The binder covers a patch made mostly of strands on a CSD domain-containing protein from Actinomycetota. Part of this surface is polar, with an acidic loop leading into a charged strand, and part offers methionine, valine, proline and tryptophan side chains.

Target sequence: MNGNVAEFDEAKGYGTVRTDDGRDLFFHCTRIADGSRTIAVGVNVEFEVVPGHNGRWEAIDICPC

The binder is a nanobody, which starts as: QVQLVETGGGLVQAGGSLRLSCAASGNTSSIFLVGWYRQAPGKQRELVAAIFSEGYIYYADSVQGRFTISRDNAKNAVYLQMNSLTPEDTAVYFCNAELWGPGSTYPTEDYWGQGTQVTVSS

Co-folded model of the target and the binder:
Amino acid sequence: MNGNVAEFDEAKGYGTVRTDDGRDLFFHCTRIADGSRTIAVGVNVEFEVVPGHNGRWEAIDICPC
Amino acid sequence: QVQLVETGGGLVQAGGSLRLSCAASGNTSSIFLVGWYRQAPGKQRELVAAIFSEGYIYYADSVQGRFTISRDNAKNAVYLQMNSLTPEDTAVYFCNAELWGPGSTYPTEDYWGQGTQVTVSS
């Protein structure tokens, strides 16, 4: 799936990716594909989507491509 | 409001195939994804497959390679082609539609069909 990083709280280690149709998915910084645990707000990303905890879908394997 | 109607369930022998259909009506333009769930007697309902409005598809590991989810936008319908069925696939299958508003990381509304029974005999 394609989108961009909409929010990232570096201190808490989580954020949201925005899909191309304007919907947000939660991600944890451990799911950033390069292992860096940081990512710039506004960058374009590719990602996979899986069922997560708390009844929501989550983004994983987040790659700034 | 969104209404969902499942069809295509029935009795099939092991190794057989069934195609489930989920017809959606009402305010369908807000649907972010459609999922197929199943619930066997005495078990919790489990996610089987989902298709997102962008065309992204998710499969549970237990059905990967045997089940195929697809969509016909002209008919507002989602299909689940189930091949190589085993008795462990016996369940009531439910269609679910999730509606997400902008800026939310979880559904604001979701809707369920009444379910269709799939029974796989040995």
């Amino acid at each position: 799936m394609n989108g961009n990083v909409a929010e990232f709280d570096e201190a808490k280690g989580y954020g949201t990716v925005r899909t191309d149709d304007g919907r947000d998915l939660f991600f944890h910084c451990t799911r950033i594909a390069d292992g860096s645990r940081t990512i710039a707000v506004g960058v374009n990303v590719e990602f996979e989507v899986v069922p997560g905890h708390n009844g929501r879908w989550e983004a994983i394997d987040i790659c700034p491509c | 409001q969104v209404q969902l109607v499942e069809t295509g369930g029935g009795l099939v022998q092991a190794g057989g195939s069934l195609r489930l259909s989920c017809a959606a009506s009402g305010n369908t333009s807000s649907i972010f994804l459609v999922g197929w769930y199943r619930q066997a007697p005495g078990k919790q309902r489990e996610l089987v497959a989902a298709i997102f409005s962008e065309g992204y598809i998710y499969y549970a590991d237990s059905v990967q390679g045997r089940f195929t989810i697809s969509r016909d936008n002209a008919k507002n319908a989602v299909y689940l082609q189930m091949n190589s069925l085993t008795p462990e696939d016996t369940a009531v299958y439910f269609c679910n539609a999730e509606l997400w508003g902008p800026g939310s990381t979880y559904p604001t509304e979701d809707y369920w069909g009444q379910g269709t029974q799939v029974t796989v005999s040995s």

Every structure here, and every gain, loss or tie in binding, is a computed estimate rather than a measurement. Residues are numbered sequentially along each chain, not by an antibody scheme, and mutations always belong to the binder.

At the start, the nanobody's CDR1 loop meets target R23 and W57. CDR2 reaches target M1, the loop at D21, the strand from E48 to P51, and W57, while CDR3 lies along target R23 to F26 and touches R56 and W57. Each new design is made from, and compared with, the best so far, called the working design.

Problem: Binder T105 rests against target D24, L25 and F26 and hydrogen-bonds to R56. Is predicted binding enhanced by T105M?

Solution: No, it is essentially unaltered, and T105 stays. Methionine touches target T16, D24 and F26, and CDR3 gains backbone hydrogen bonds to target G22 and D24. Lost bonds to target R56 and, from binder E54, to target T19 may offset this.

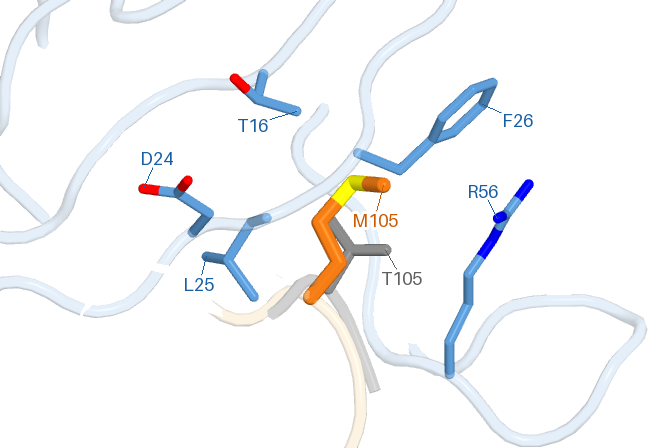
T105M near target T16, D24, L25, F26 and R56, with the old side chain gray, the new one orange and target residues blue. Each close-up shows one of several predicted models, with close polar atoms joined by dashes; only those that persist from model to model count as bonds in the text.

Problem: Binder F32 lies against target R23, and binder T105 against target D24 to F26. Binder E98 and P102 only graze target W57 and G22, respectively. Do F32Y, E98Q, P102L and T105S bring about stronger binding?

Solution: Yes, stronger binding is predicted, and all four enter the working design. Y32 keeps target R23, Q98 hydrogen-bonds to target W57, L102 skims target D21 to R23, and S105 retains only target D24. Binder G103 and S104 form backbone bonds with target G22 and D24. This strand-like pairing may steady CDR3, though no single mutation can be credited.

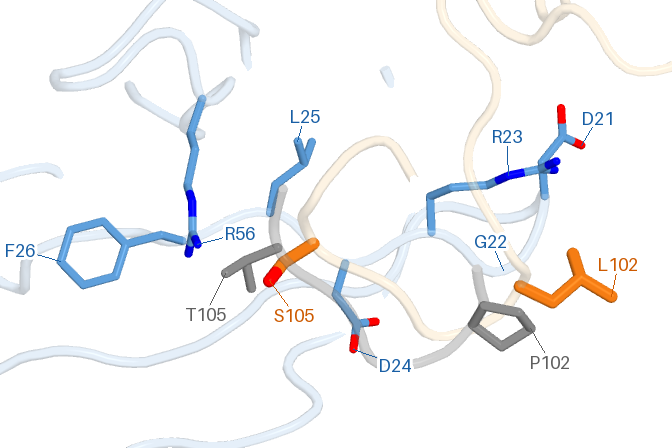
T105S and P102L beside target D21 to F26 and R56.

Problem: Binder W100 contacts target R23, L25 and W57, and its backbone bonds to that arginine. Binder S104 pairs with the backbone of target D24. Is binding worse or better with W100M and S104W?

Solution: Far worse, by prediction, and the binder cannot be placed reliably. Methionine may fail to replace the broad tryptophan ring, or the bulk at 104 may disturb the pairing.

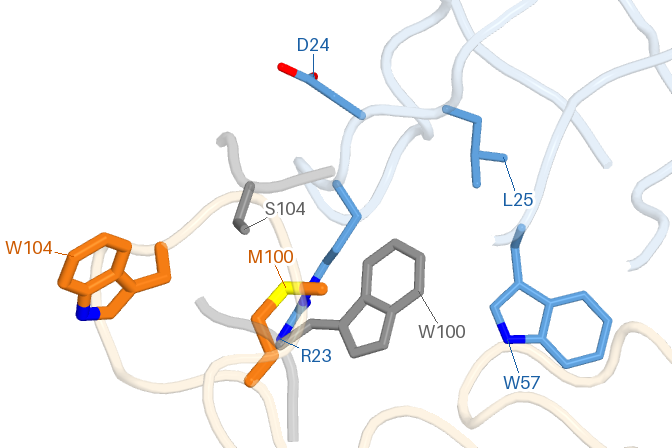
W100M and S104W overlaid on the earlier pose, with target R23, D24, L25 and W57.

Problem: Binder Y56 sits against target M1, E48 and V49, hydrogen-bonding to E48 and the V49 backbone. Could Y56N boost affinity?

Solution: No, predicted affinity falls sharply, leaving no dependable pose. Asparagine can form hydrogen bonds, but it is probably too short to reach the same partners and has no ring to cover the nonpolar surface.

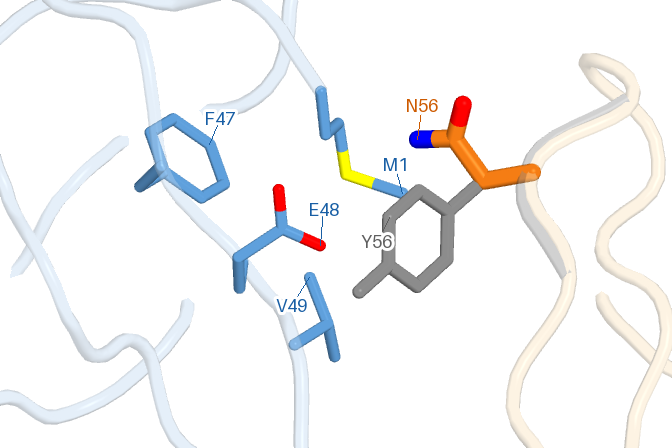
Y56N overlaid on the earlier pose, with target M1, F47, E48 and V49.

Problem: Binder F52 and Y56 together cover target M1, E48, V49 and W57. Binder G101 brushes target R23, and binder S105 meets target D24. Do F52V, Y56R, G101W and S105K disrupt association?

Solution: Yes, modelled association is severely disrupted, and the new contacts are uncertain. Removing two aromatic rings from one patch is a plausible cause, although the CDR3 mutations may contribute.

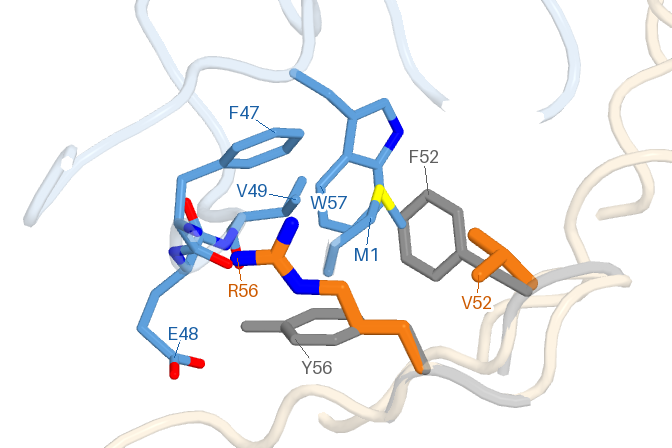
Y56R and F52V overlaid on the earlier pose, with target M1, E48, V49 and W57.

Problem: Binder E54 lies against target D21, a like charge. Binder Y32 and S105 touch target R23 and D24, while binder L102 skims target D21 to R23. With Y32F, E54M, L102P and S105T, does the nanobody bind more tightly or more loosely?

Solution: Neither; it is predicted to bind about as well, so the working design stands. F32 keeps target R23, M54 meets target M1, T105 covers target D24 to F26, and P102 makes no lasting contact. Reduced charge repulsion and added packing may balance the loss of CDR3's backbone pairing.

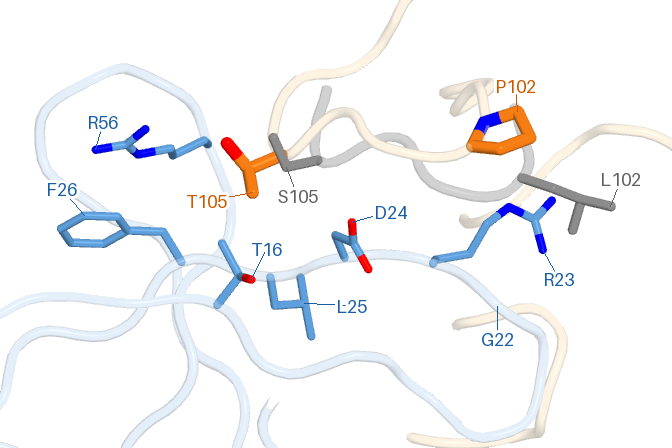
S105T and L102P beside target T16, G22 to F26 and R56.

Problem: Binder S29, in CDR1, has no lasting contact with the target. Is binding enhanced by S29L?

Solution: Yes, predicted binding is enhanced, and L29 is carried forward. Leucine makes no lasting contact either, so the contacts do not explain the gain.

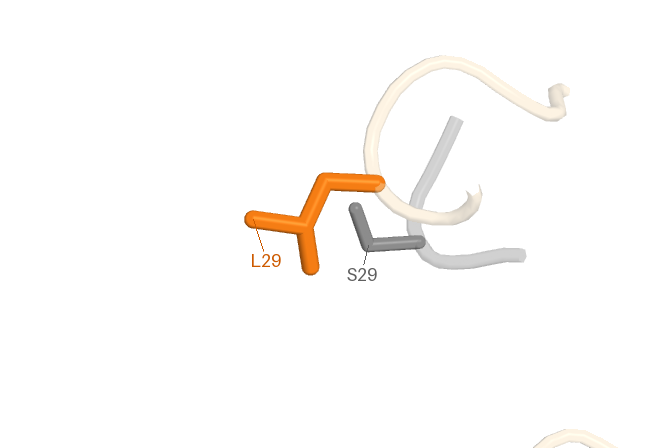
S29L, with no target residue close enough to draw.

Problem: Binder Y32 touches target R23, and binder S53 hydrogen-bonds to target D21. Binder Y58 covers target V50, P51 and W57, and binder W100 covers target R23, L25 and W57. Do Y32W, S53H, Y58I and W100M bring about stronger binding?

Solution: No, computed binding weakens greatly, with no trustworthy arrangement of the chains. Losing two rings around target W57 may be responsible, and histidine may not fit where serine does.

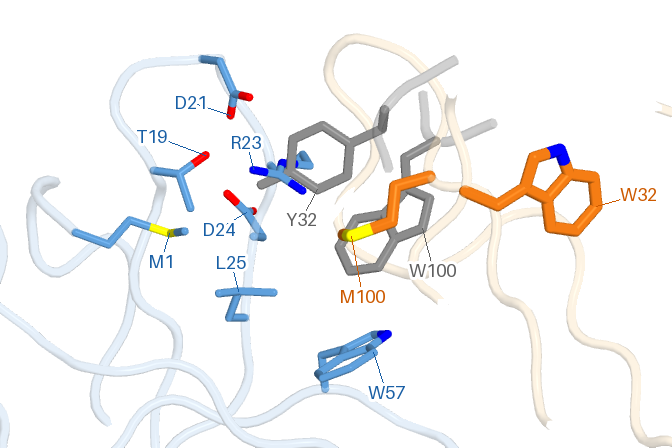
W100M and Y32W near target M1, D21, R23, L25 and W57.

Problem: Binder Y56 hydrogen-bonds to target E48 and V49, and binder G103 pairs with target G22. Is binding worse or better with Y56D and G103H?

Solution: Much worse in the prediction, which settles on no clear pose. Aspartate removes the ring and would put a negative charge near target E48. Histidine may also restrict a backbone shape that glycine allows.

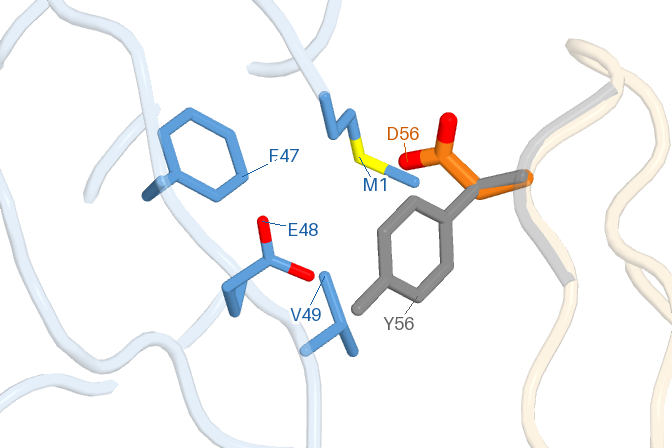
Y56D overlaid on the earlier pose, with target M1, F47, E48 and V49.

Problem: Binder S30 grazes target R23, binder S53 and E54 hydrogen-bond to target D21 and T19, respectively, and binder Y58 covers target V50, P51 and W57. Could S30D, S53H, E54M and Y58I boost affinity?

Solution: No, expected affinity drops steeply, and the binder's position is unresolved. S53H and Y58I again appear together in a large loss, which casts suspicion on them without separating their effects.

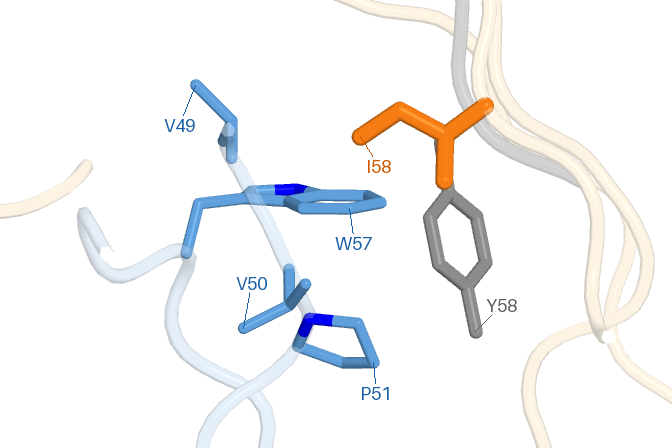
Y58I beside target V49, V50, P51 and W57.

Problem: Binder Y32 leans on target R23, and binder L102 now sits against target G22 and R23. Do Y32F and L102P disrupt association?

Solution: Yes, predicted association weakens. F32 still meets target R23, but P102 only brushes target G22. Binder S105 leaves target D24, although binder Q98 regains a bond to target W57. Leucine's packing may help seat CDR3, yet both reversions are tolerated in the earlier design with E54M and S105T, so context seems to matter.

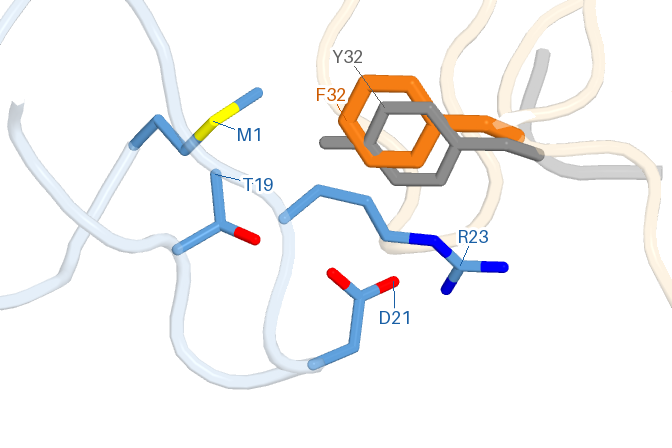
Y32F beside target M1, T19, D21 and R23.

Problem: Binder S30 makes only glancing contact with target R23. Does the S30G design bind more tightly or more loosely than the working design?

Solution: Neither; modelled binding is about equal, and S30 stays. Glycine makes the same faint contact, suggesting that the serine side chain adds little.

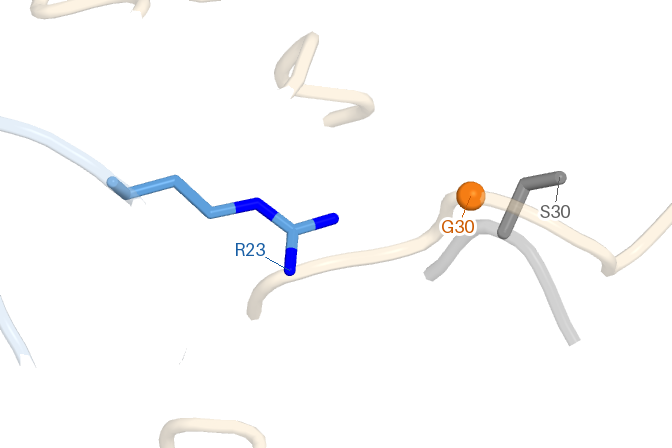
S30G beside target R23.

Problem: Binder L33 and Y58 both contact target W57, while binder L102 and S105 line target G22 to D24. Is binding enhanced by L33W, Y58D, L102H and S105K?

Solution: No, predicted binding is greatly diminished, and no reliable interface emerges. Tryptophan may crowd target W57, and aspartate is probably a poor match for the nonpolar surface beneath binder Y58.

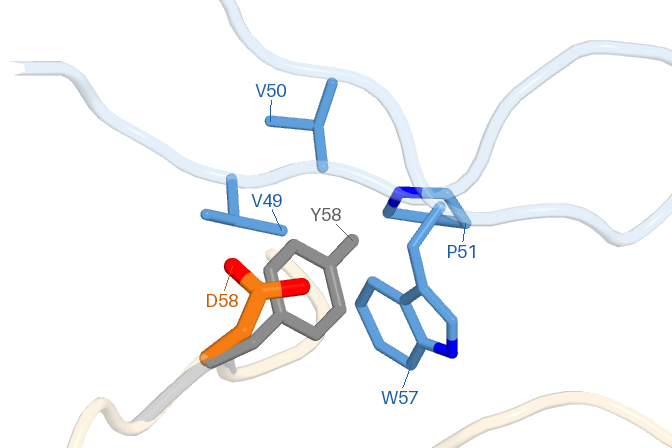
Y58D overlaid on the earlier pose, with target V49, V50, P51 and W57.

Problem: Binder W100 spans target R23, L25 and W57, and binder G103 bonds to the backbone of target G22. Do W100Y and G103Q bring about stronger binding?

Solution: No, computed binding is far weaker and the pose is uncertain. Tyrosine's smaller ring may not span the site, or a side chain at 103 may upset the loop.

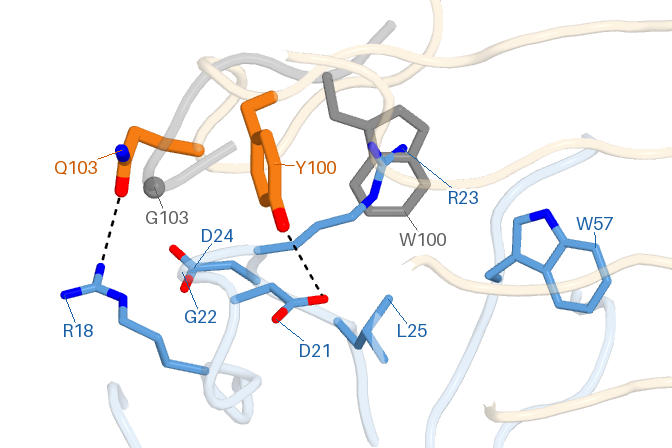
W100Y and G103Q near target R18, D21 to L25 and W57.

Problem: Binder F52 nestles among target M1, V49 and W57, and binder Y106 touches and hydrogen-bonds to target R56. Is binding worse or better with F52R and Y106Q?

Solution: Far worse, as modelled, with no convincing placement. Arginine would bring a charge into a nonpolar cluster, probably at a cost, and glutamine offers no ring to lay against target R56.

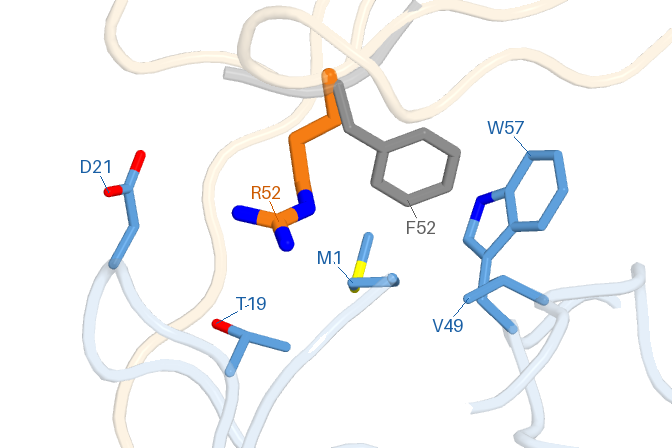
F52R overlaid on the earlier pose, with target M1, T19, D21, V49 and W57.

Problem: Binder W100, L102, G103 and S105 together follow target G22 to L25. Could W100Y, L102A, G103S and S105G boost affinity?

Solution: No, they are predicted to reduce it heavily, leaving the contacts undefined. Three smaller side chains probably strip packing from CDR3. Every design replacing W100 or G103 fares badly, though neither is mutated alone.

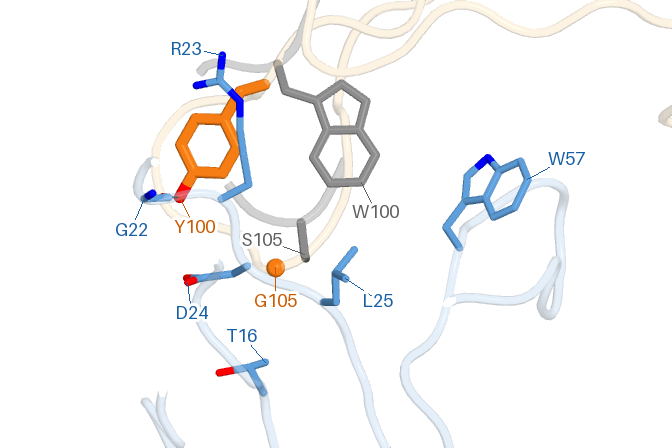
W100Y and S105G near target T16, G22 to L25 and W57.

Problem: Binder S30 brushes target R23, and binder I57, in CDR2, has no persistent target contact. Do S30G and I57A disrupt association?

Solution: No, predicted association is promoted, and both join the working design. Neither residue gains contacts, but binder E54 adds hydrogen bonds with target D21 involving the backbones. Since S30G alone is neutral, I57A or the combination seems responsible, perhaps by letting CDR2 settle differently.

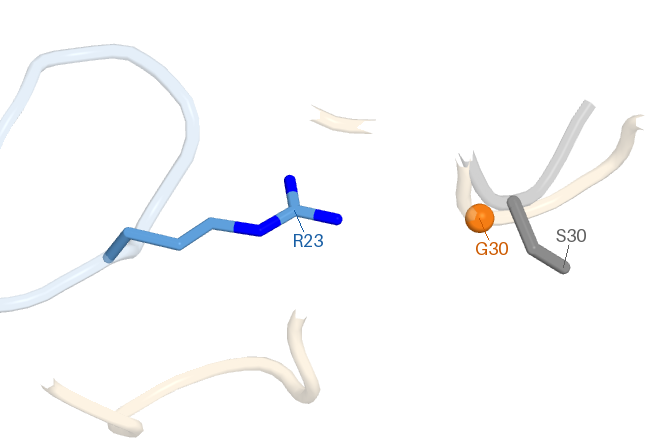
S30G near target R23.

Problem: Binder F52 contacts target M1, V49 and W57, and binder L102 contacts target G22 and R23. With F52I and L102T, does the nanobody bind more tightly or more loosely?

Solution: Much more loosely, according to the prediction, and without a well-defined pose. Isoleucine remains nonpolar, so a flat ring may be what matters at 52, though threonine at 102 could share the blame.

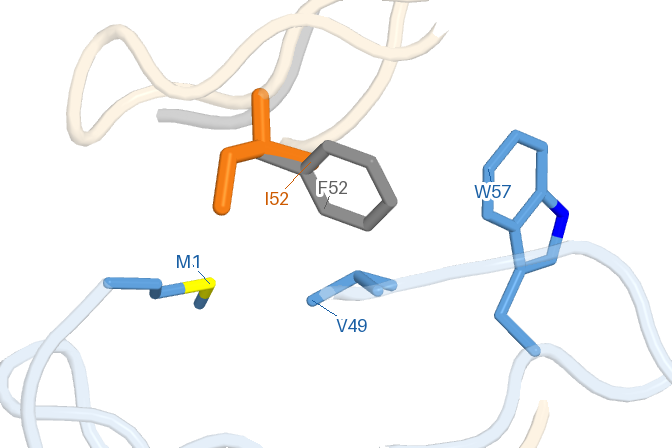
F52I beside target M1, V49 and W57.

Problem: Binder E54 touches target M1 and hydrogen-bonds to target T19 and D21, despite sharing the aspartate's charge. Is binding enhanced by E54M?

Solution: No, predicted binding is diminished, and E54 stays. Methionine retains only target M1, and binder S53 loses its bond to target D21, although binder Y32 gains one. The hydrogen bonds appear to outweigh the repulsion here. The earlier neutral design containing E54M starts without these E54 bonds and so may have less to lose.

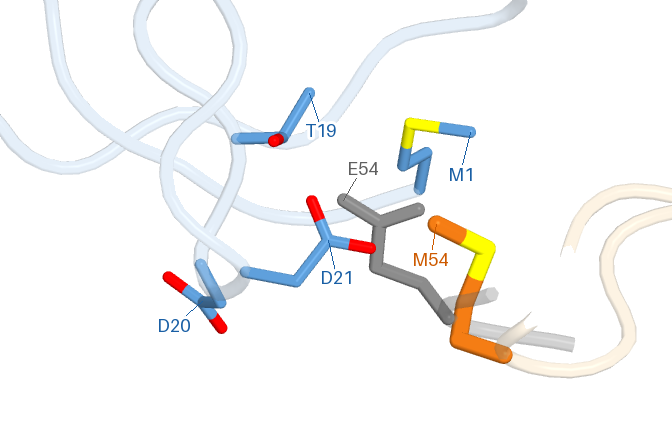
E54M beside target M1, T19, D20 and D21.

The best design overall carries S29L, S30G, F32Y, I57A, E98Q, P102L and T105S. It is predicted to bind far better than the starting nanobody, with a confidently modelled interface.

Final sequence: QVQLVETGGGLVQAGGSLRLSCAASGNTLGIYLVGWYRQAPGKQRELVAAIFSEGYAYYADSVQGRFTISRDNAKNAVYLQMNSLTPEDTAVYFCNAQLWGLGSSYPTEDYWGQGTQVTVSS

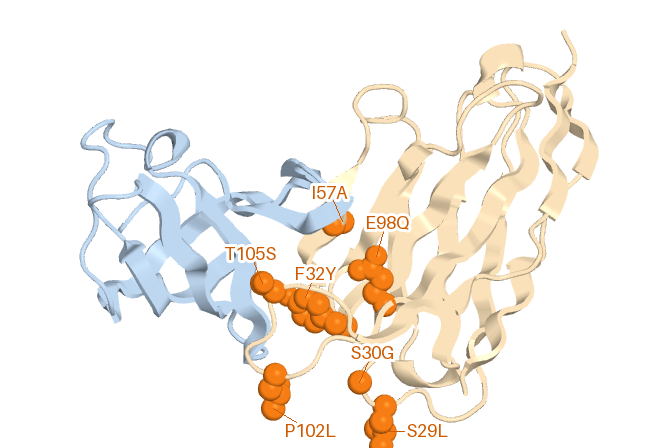
The final complex, with the target pale blue, the binder pale orange and side chains that differ from the start as orange spheres.

The predictions favor a binder that covers target M1, V49, P51 and W57 with aromatic rings: F52, Y56, Y58 and W100, supported by nonpolar L33, L47 and A50. The evidence is clearest for binder Y56, which combines packing with hydrogen bonds to target E48 and V49. The other three rings are replaced only alongside other mutations.

On the polar side, the predictions favor hydrogen-bonding S53 and E54 facing target T19 and D21. They also favor a CDR3 whose G103 and S104 backbones pair with target G22 and D24, with binder Y32 and L102 against target R23. Binder positions 29 and 57 can matter without steady contact, apparently suiting leucine and alanine. The changes to avoid are shrinking or charging the central aromatic residues, giving up the hydrogen bonds of E54 merely to remove a like charge, and, less certainly, adding a side chain at binder position 103.